# Designing a nanobody against an FCP1 homology domain

A phenylalanine on a loop distinguishes this site on the FCP1 homology domain-containing protein from Neisseriaceae, because the starting nanobody cradles it largely with framework residues. Every structure and outcome described here is computed, and none has been measured.

Target sequence: MLLFLDFDGVLHSAYAFRQEQMFSQVPLFERFFRQPENARIQFVISSTWRHGRDLAALRRPFSPDIAQRIIGKTPEHVATSPIAPREQEILCYLADNLIPNEPWLALDDARSYFHHHSQRVHFCAADTGLTERDLPALAQLIARIRSHDSAA

Starting nanobody: QVQLVETGGGLVQPGGSLRLSCTASGYTSIDITSNWVRQAPGKGLEWLSGIDYDGNEKYYVDSVKGRFTISRDNAKNTLYLQMNSLQPDDTAVYFCARRFFDESSGEFYFYWGQGTQVTVSS

Numbering is sequential along each chain, not by an antibody scheme. That phenylalanine, target Phe17, lies against binder Asn35, Val37, Leu45, Trp47, Phe110 and Trp112, while the binder's CDR loops also reach target Asp8, Trp49, Arg53 and Tyr113. Each step modifies the best design so far and is compared with it, and swaps are kept only when they improve on it.

Step 1. With D52R/Y53W/F101G/F110Y, the modelled interface deteriorates. Binder Arg52 forms salt bridges with target Asp6 and Asp109 but approaches the like-charged Arg86. Binder Trp53 shifts from target His51 to Thr48, Gly101 surrenders packing against target Arg53 and Ala57, and Tyr110 trades a hydrogen bond to target Gln19 for one to Ala16. No single swap can be blamed.

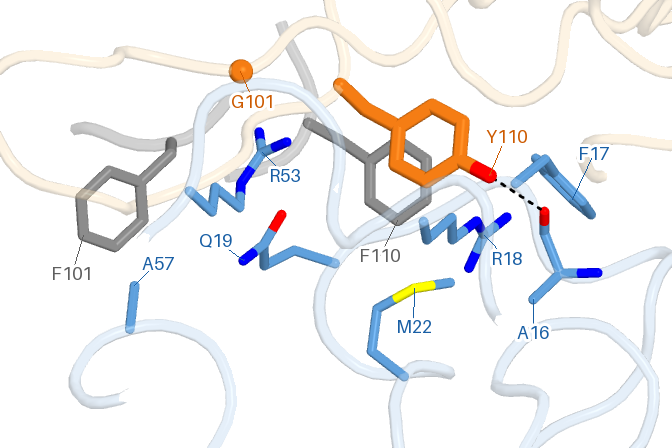
F110Y and F101G near target Phe17, Gln19 and Arg53, with old side chains gray, new ones orange and target residues blue. Here and below, any dashes link polar atoms that lie close in one sampled model; only those that persist from model to model count as bonds in the text.

Step 2. S29P, in CDR1, makes the modelled interface deteriorate. The serine only grazes target Arg53, and proline makes no lasting contact. Binder Phe110 also loses its backbone hydrogen bond to target Gln19, a distant effect that the local contacts do not explain.

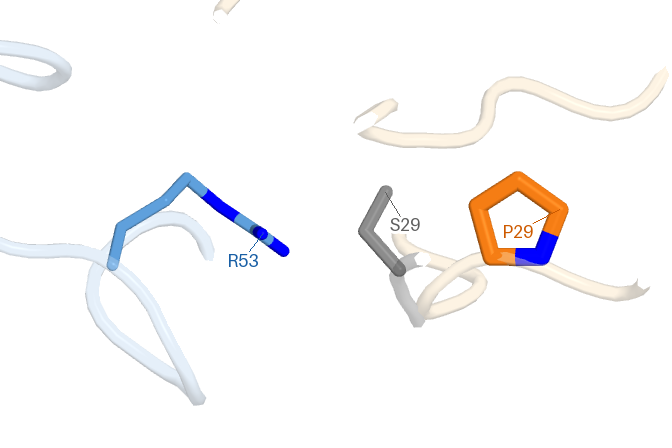
S29P beside target Arg53.

Step 3. N56I, in CDR2, leaves the modelled interface essentially unchanged. Asparagine and isoleucine both rest against target Tyr113, so a more hydrophobic side chain seems to add little.

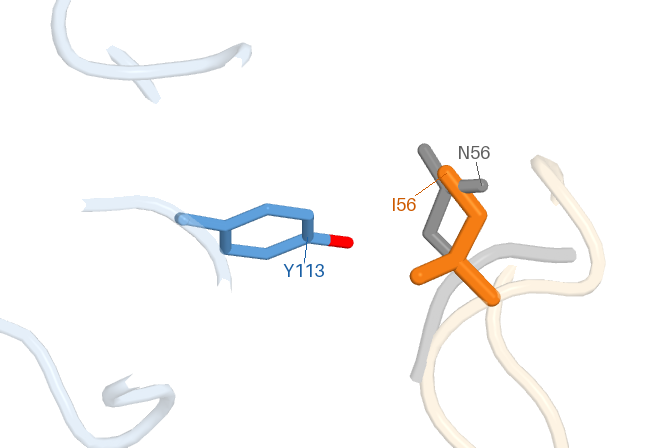
N56I beside target Tyr113.

Step 4. Under D31E/I32Y/N56L/R99I, the modelled interface holds level. Binder Tyr32 and Leu56 keep their predecessors' partners, and Glu31 has no stable one. In CDR3, Ile99 still meets target Met22 and Trp49 but cannot reproduce arginine's salt bridge to Asp8. Either that bridge is dispensable here or other changes compensate.

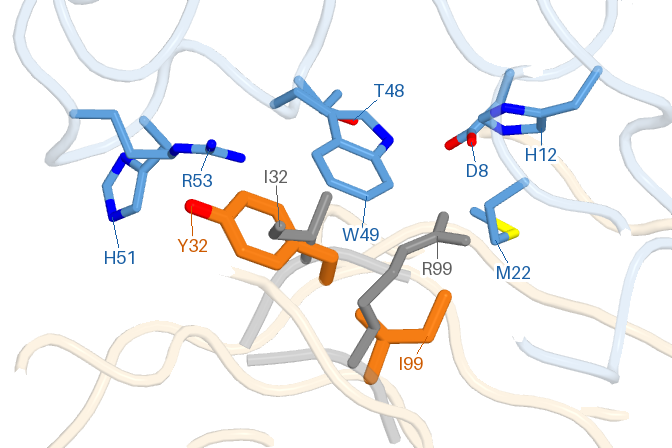
I32Y and R99I among target Asp8, Met22, Trp49 and Arg53.

Step 5. The modelled interface is about the same after N35M. Either side chain at this CDR1 position lies against target Phe17, and methionine finds no additional partner.

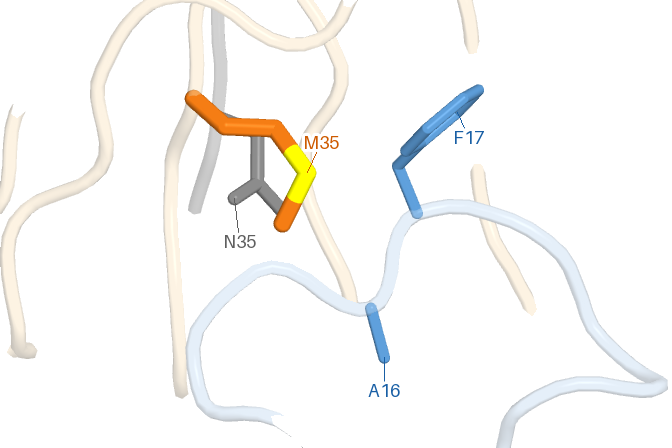
N35M near target Ala16 and Phe17.

Step 6. With T33R/D52S/R99G/F108I, the modelled interface improves, giving a new best design so far. The salt bridge to target Asp8 passes from binder position 99 to Arg33 in CDR1, which also hydrogen-bonds to the backbone of target Ala14. Binder Ile108 meets target Met22 and Trp49, whereas Ser52 loses the hydrogen bond to target Tyr113 and Gly99 has no regular partner. Position 33 may be the better anchor for a positive charge, although this step does not isolate it.

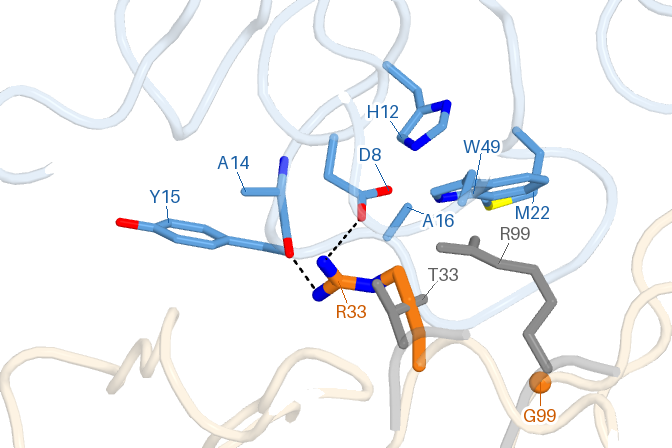
T33R and R99G near target Asp8, Ala14, Met22 and Trp49.

Step 7. After R33K/N35G/D54T, the modelled interface deteriorates. Binder Lys33 preserves the bridge to target Asp8, and Thr54 reaches target His51. However, Gly35 abandons target Phe17, and binder Tyr59 loses its hydrogen bond to target Asp109. These losses may outweigh the gains.

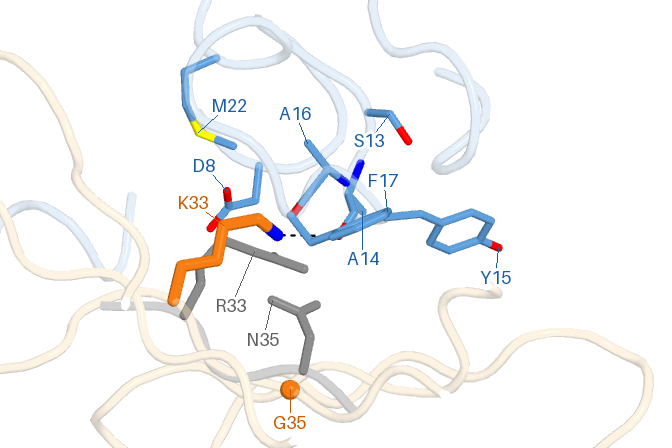
R33K and N35G near target Asp8, Ala14, Ala16 and Phe17.

Step 8. G99L improves the modelled interface and is carried forward. Leucine reaches from CDR3 to target Trp49, probably filling hydrophobic space that glycine leaves empty, while binder Arg33 continues to serve target Asp8. Binder Leu45 also regains contact with target Phe17.

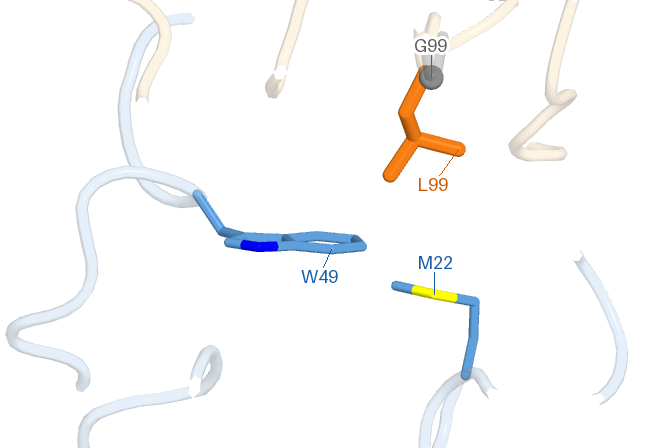
G99L near target Met22 and Trp49.

Step 9. The modelled interface deteriorates with N35M/E57W/A97V. Binder Trp57 lies against target Pro85 and Tyr113 but forfeits glutamate's salt bridge to Arg86 and hydrogen bond to Tyr113. Binder Tyr59 again loses its bond to target Asp109. Since contacts at binder positions 35 and 97 are unchanged, the bulky tryptophan is the likeliest cause.

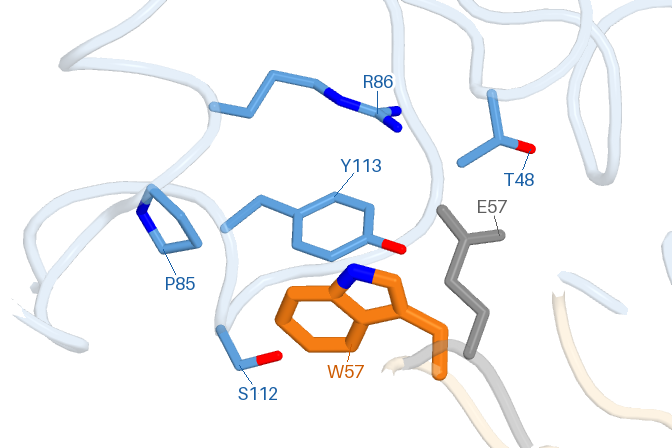
E57W among target Pro85, Arg86 and Tyr113.

Step 10. S34A makes no appreciable difference to the modelled interface. Neither residue at this CDR1 position consistently engages the target, and serine stays.

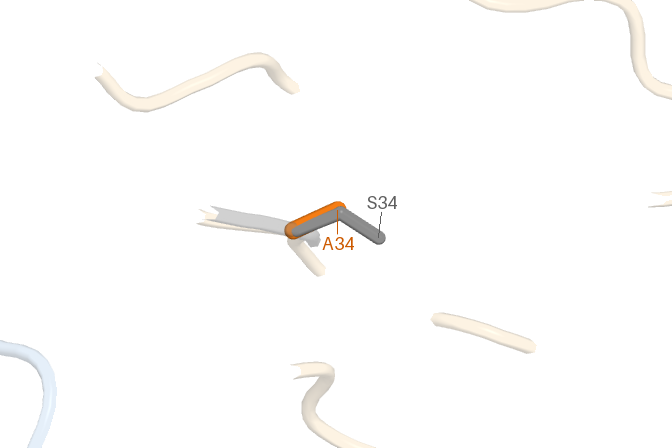
S34A, with no target residue near enough to draw.

Step 11. With R33V, the modelled interface deteriorates. Short, uncharged valine only brushes target Asp8, losing the salt bridge and the hydrogen bonds to the backbones of target Ala14 and Ala16. This lone swap supports a role for arginine's reach, charge and hydrogen-bond donors.

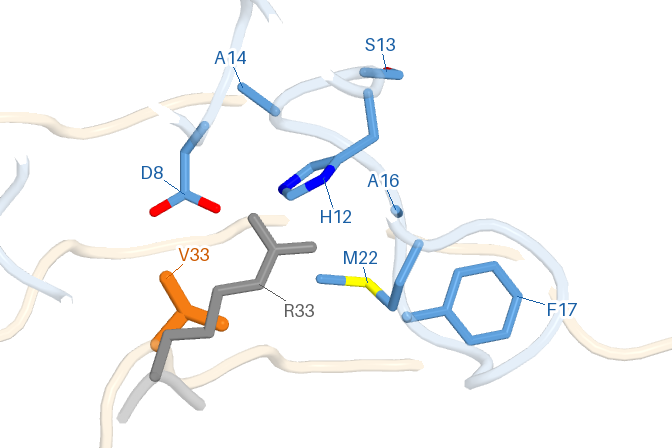
R33V near target Asp8, Ala14 and Ala16.

Step 12. Y59F/L99D/G106P causes the modelled interface to deteriorate sharply. The nanobody cannot be placed reliably, so its new contacts are unknown. Plausible costs include removing the binder hydroxyl available to target Asp109, setting a charge against target Trp49, and constraining the CDR3 backbone that bonds to target Arg60.

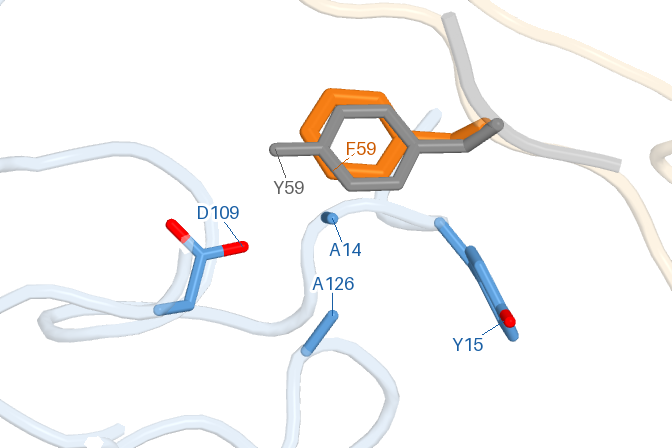
Y59F with target Ala14, Tyr15, Asp109 and Ala126.

Step 13. The modelled interface deteriorates under S105Y, in CDR3. Serine skims target Arg60, whereas tyrosine finds no lasting partner, and binder Glu57 loses its hydrogen bond to target Tyr113. The local contacts offer little explanation.

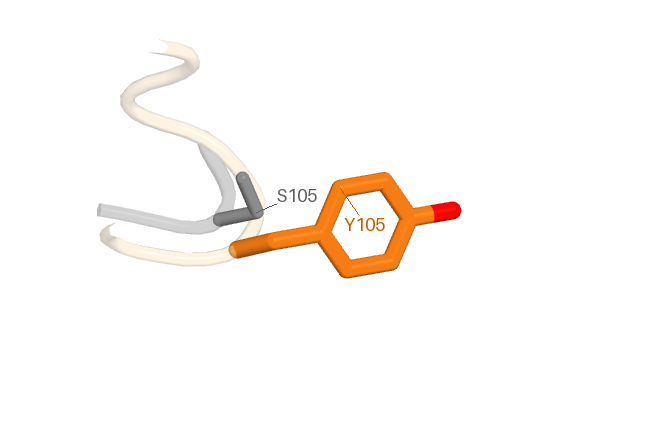
S105Y, with no target residue within drawing range.

Step 14. Following S52N/D54T/L99F, the modelled interface deteriorates markedly. Binder Phe99 contacts target Phe17 and Met22 instead of Trp49, and binder Leu45 loses its hold on Phe17, suggesting that the larger ring crowds this region. The CDR2 swaps may contribute too, as Asn52 loosens contact with target Thr48 and Thr54 meets target His51.

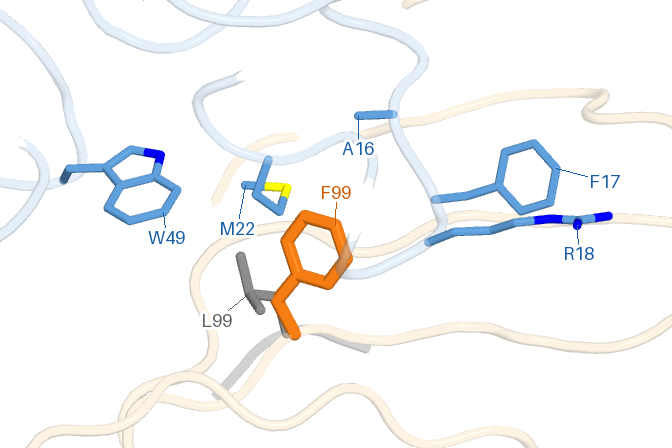
L99F among target Phe17, Met22 and Trp49.

Step 15. With D54G alone, the modelled interface deteriorates. The binder's aspartate scarcely reaches target Thr48, so lost contact hardly accounts for the result. Glycine may make CDR2 too flexible.

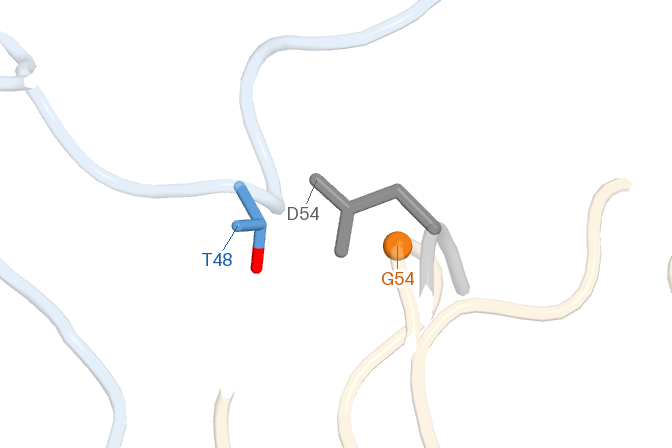
D54G beside target Thr48.

Step 16. The modelled interface improves with E57R/F101G/S105T, and these swaps are kept. Binder Glu57 pairs with target Arg86 but sits near the like-charged Asp8. Arginine instead forms a salt bridge with target Asp109, bonds to its backbone, and rests against Ala110 and Tyr113. In CDR3, Gly101 sheds packing, while the backbones of Asp102, Glu103 and Thr105 bond to target Arg53, Asp54 and Arg60, respectively. Better charge matching and a resettled loop may both contribute.

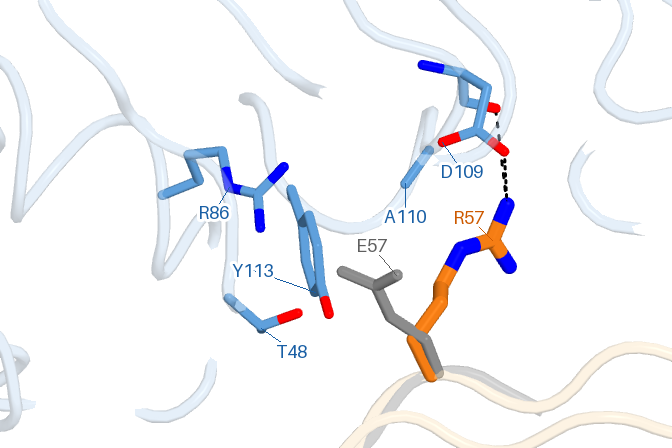
E57R among target Arg86, Asp109, Ala110 and Tyr113.

The design from step 16 is the best overall, with a predicted interface that is confidently modelled and far better than the starting one. Relative to the start, it carries T33R/D52S/E57R/R99L/F101G/S105T/F108I.

Final nanobody: QVQLVETGGGLVQPGGSLRLSCTASGYTSIDIRSNWVRQAPGKGLEWLSGISYDGNRKYYVDSVKGRFTISRDNAKNTLYLQMNSLQPDDTAVYFCARLFGDESTGEIYFYWGQGTQVTVSS

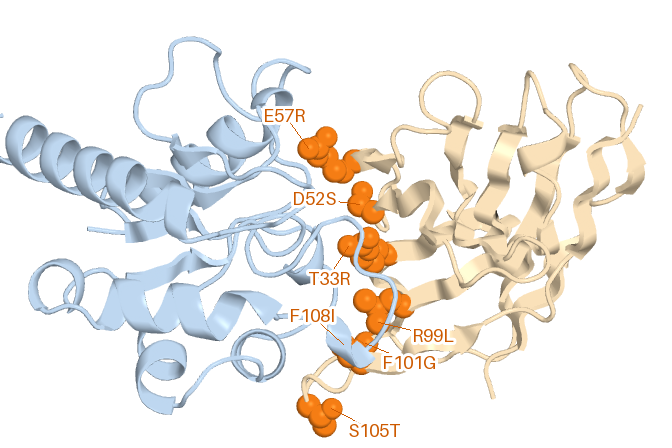
The final complex, with the target pale blue, the binder pale orange and side chains that differ from the start as orange spheres.

The predictions favor a binder that surrounds the target's aromatic residues with mostly nonpolar side chains and meets its aspartates with well-placed positive charges. Binder Val37, Leu45, Trp47, Phe110 and Trp112 enclose target Phe17, while aliphatic Ile32, Leu99 and Ile108 cover target Trp49. Binder Arg33 pairs with target Asp8, and Arg57 and Tyr59 engage target Asp109. Single swaps support Arg33 and Leu99, whereas Arg57 and Ile108 are supported only in combination with other changes.

Among binder swaps, the predictions disfavor valine at 33, proline at 29, glycine at 54 and tyrosine at 105. Less certainly, because they occur only in groups, aspartate or phenylalanine at 99 and tryptophan at 57 are also best avoided. Added hydrophobicity at 35 or 56 brings no predicted gain, so it appears most useful where it creates a missing contact, as leucine does against target Trp49.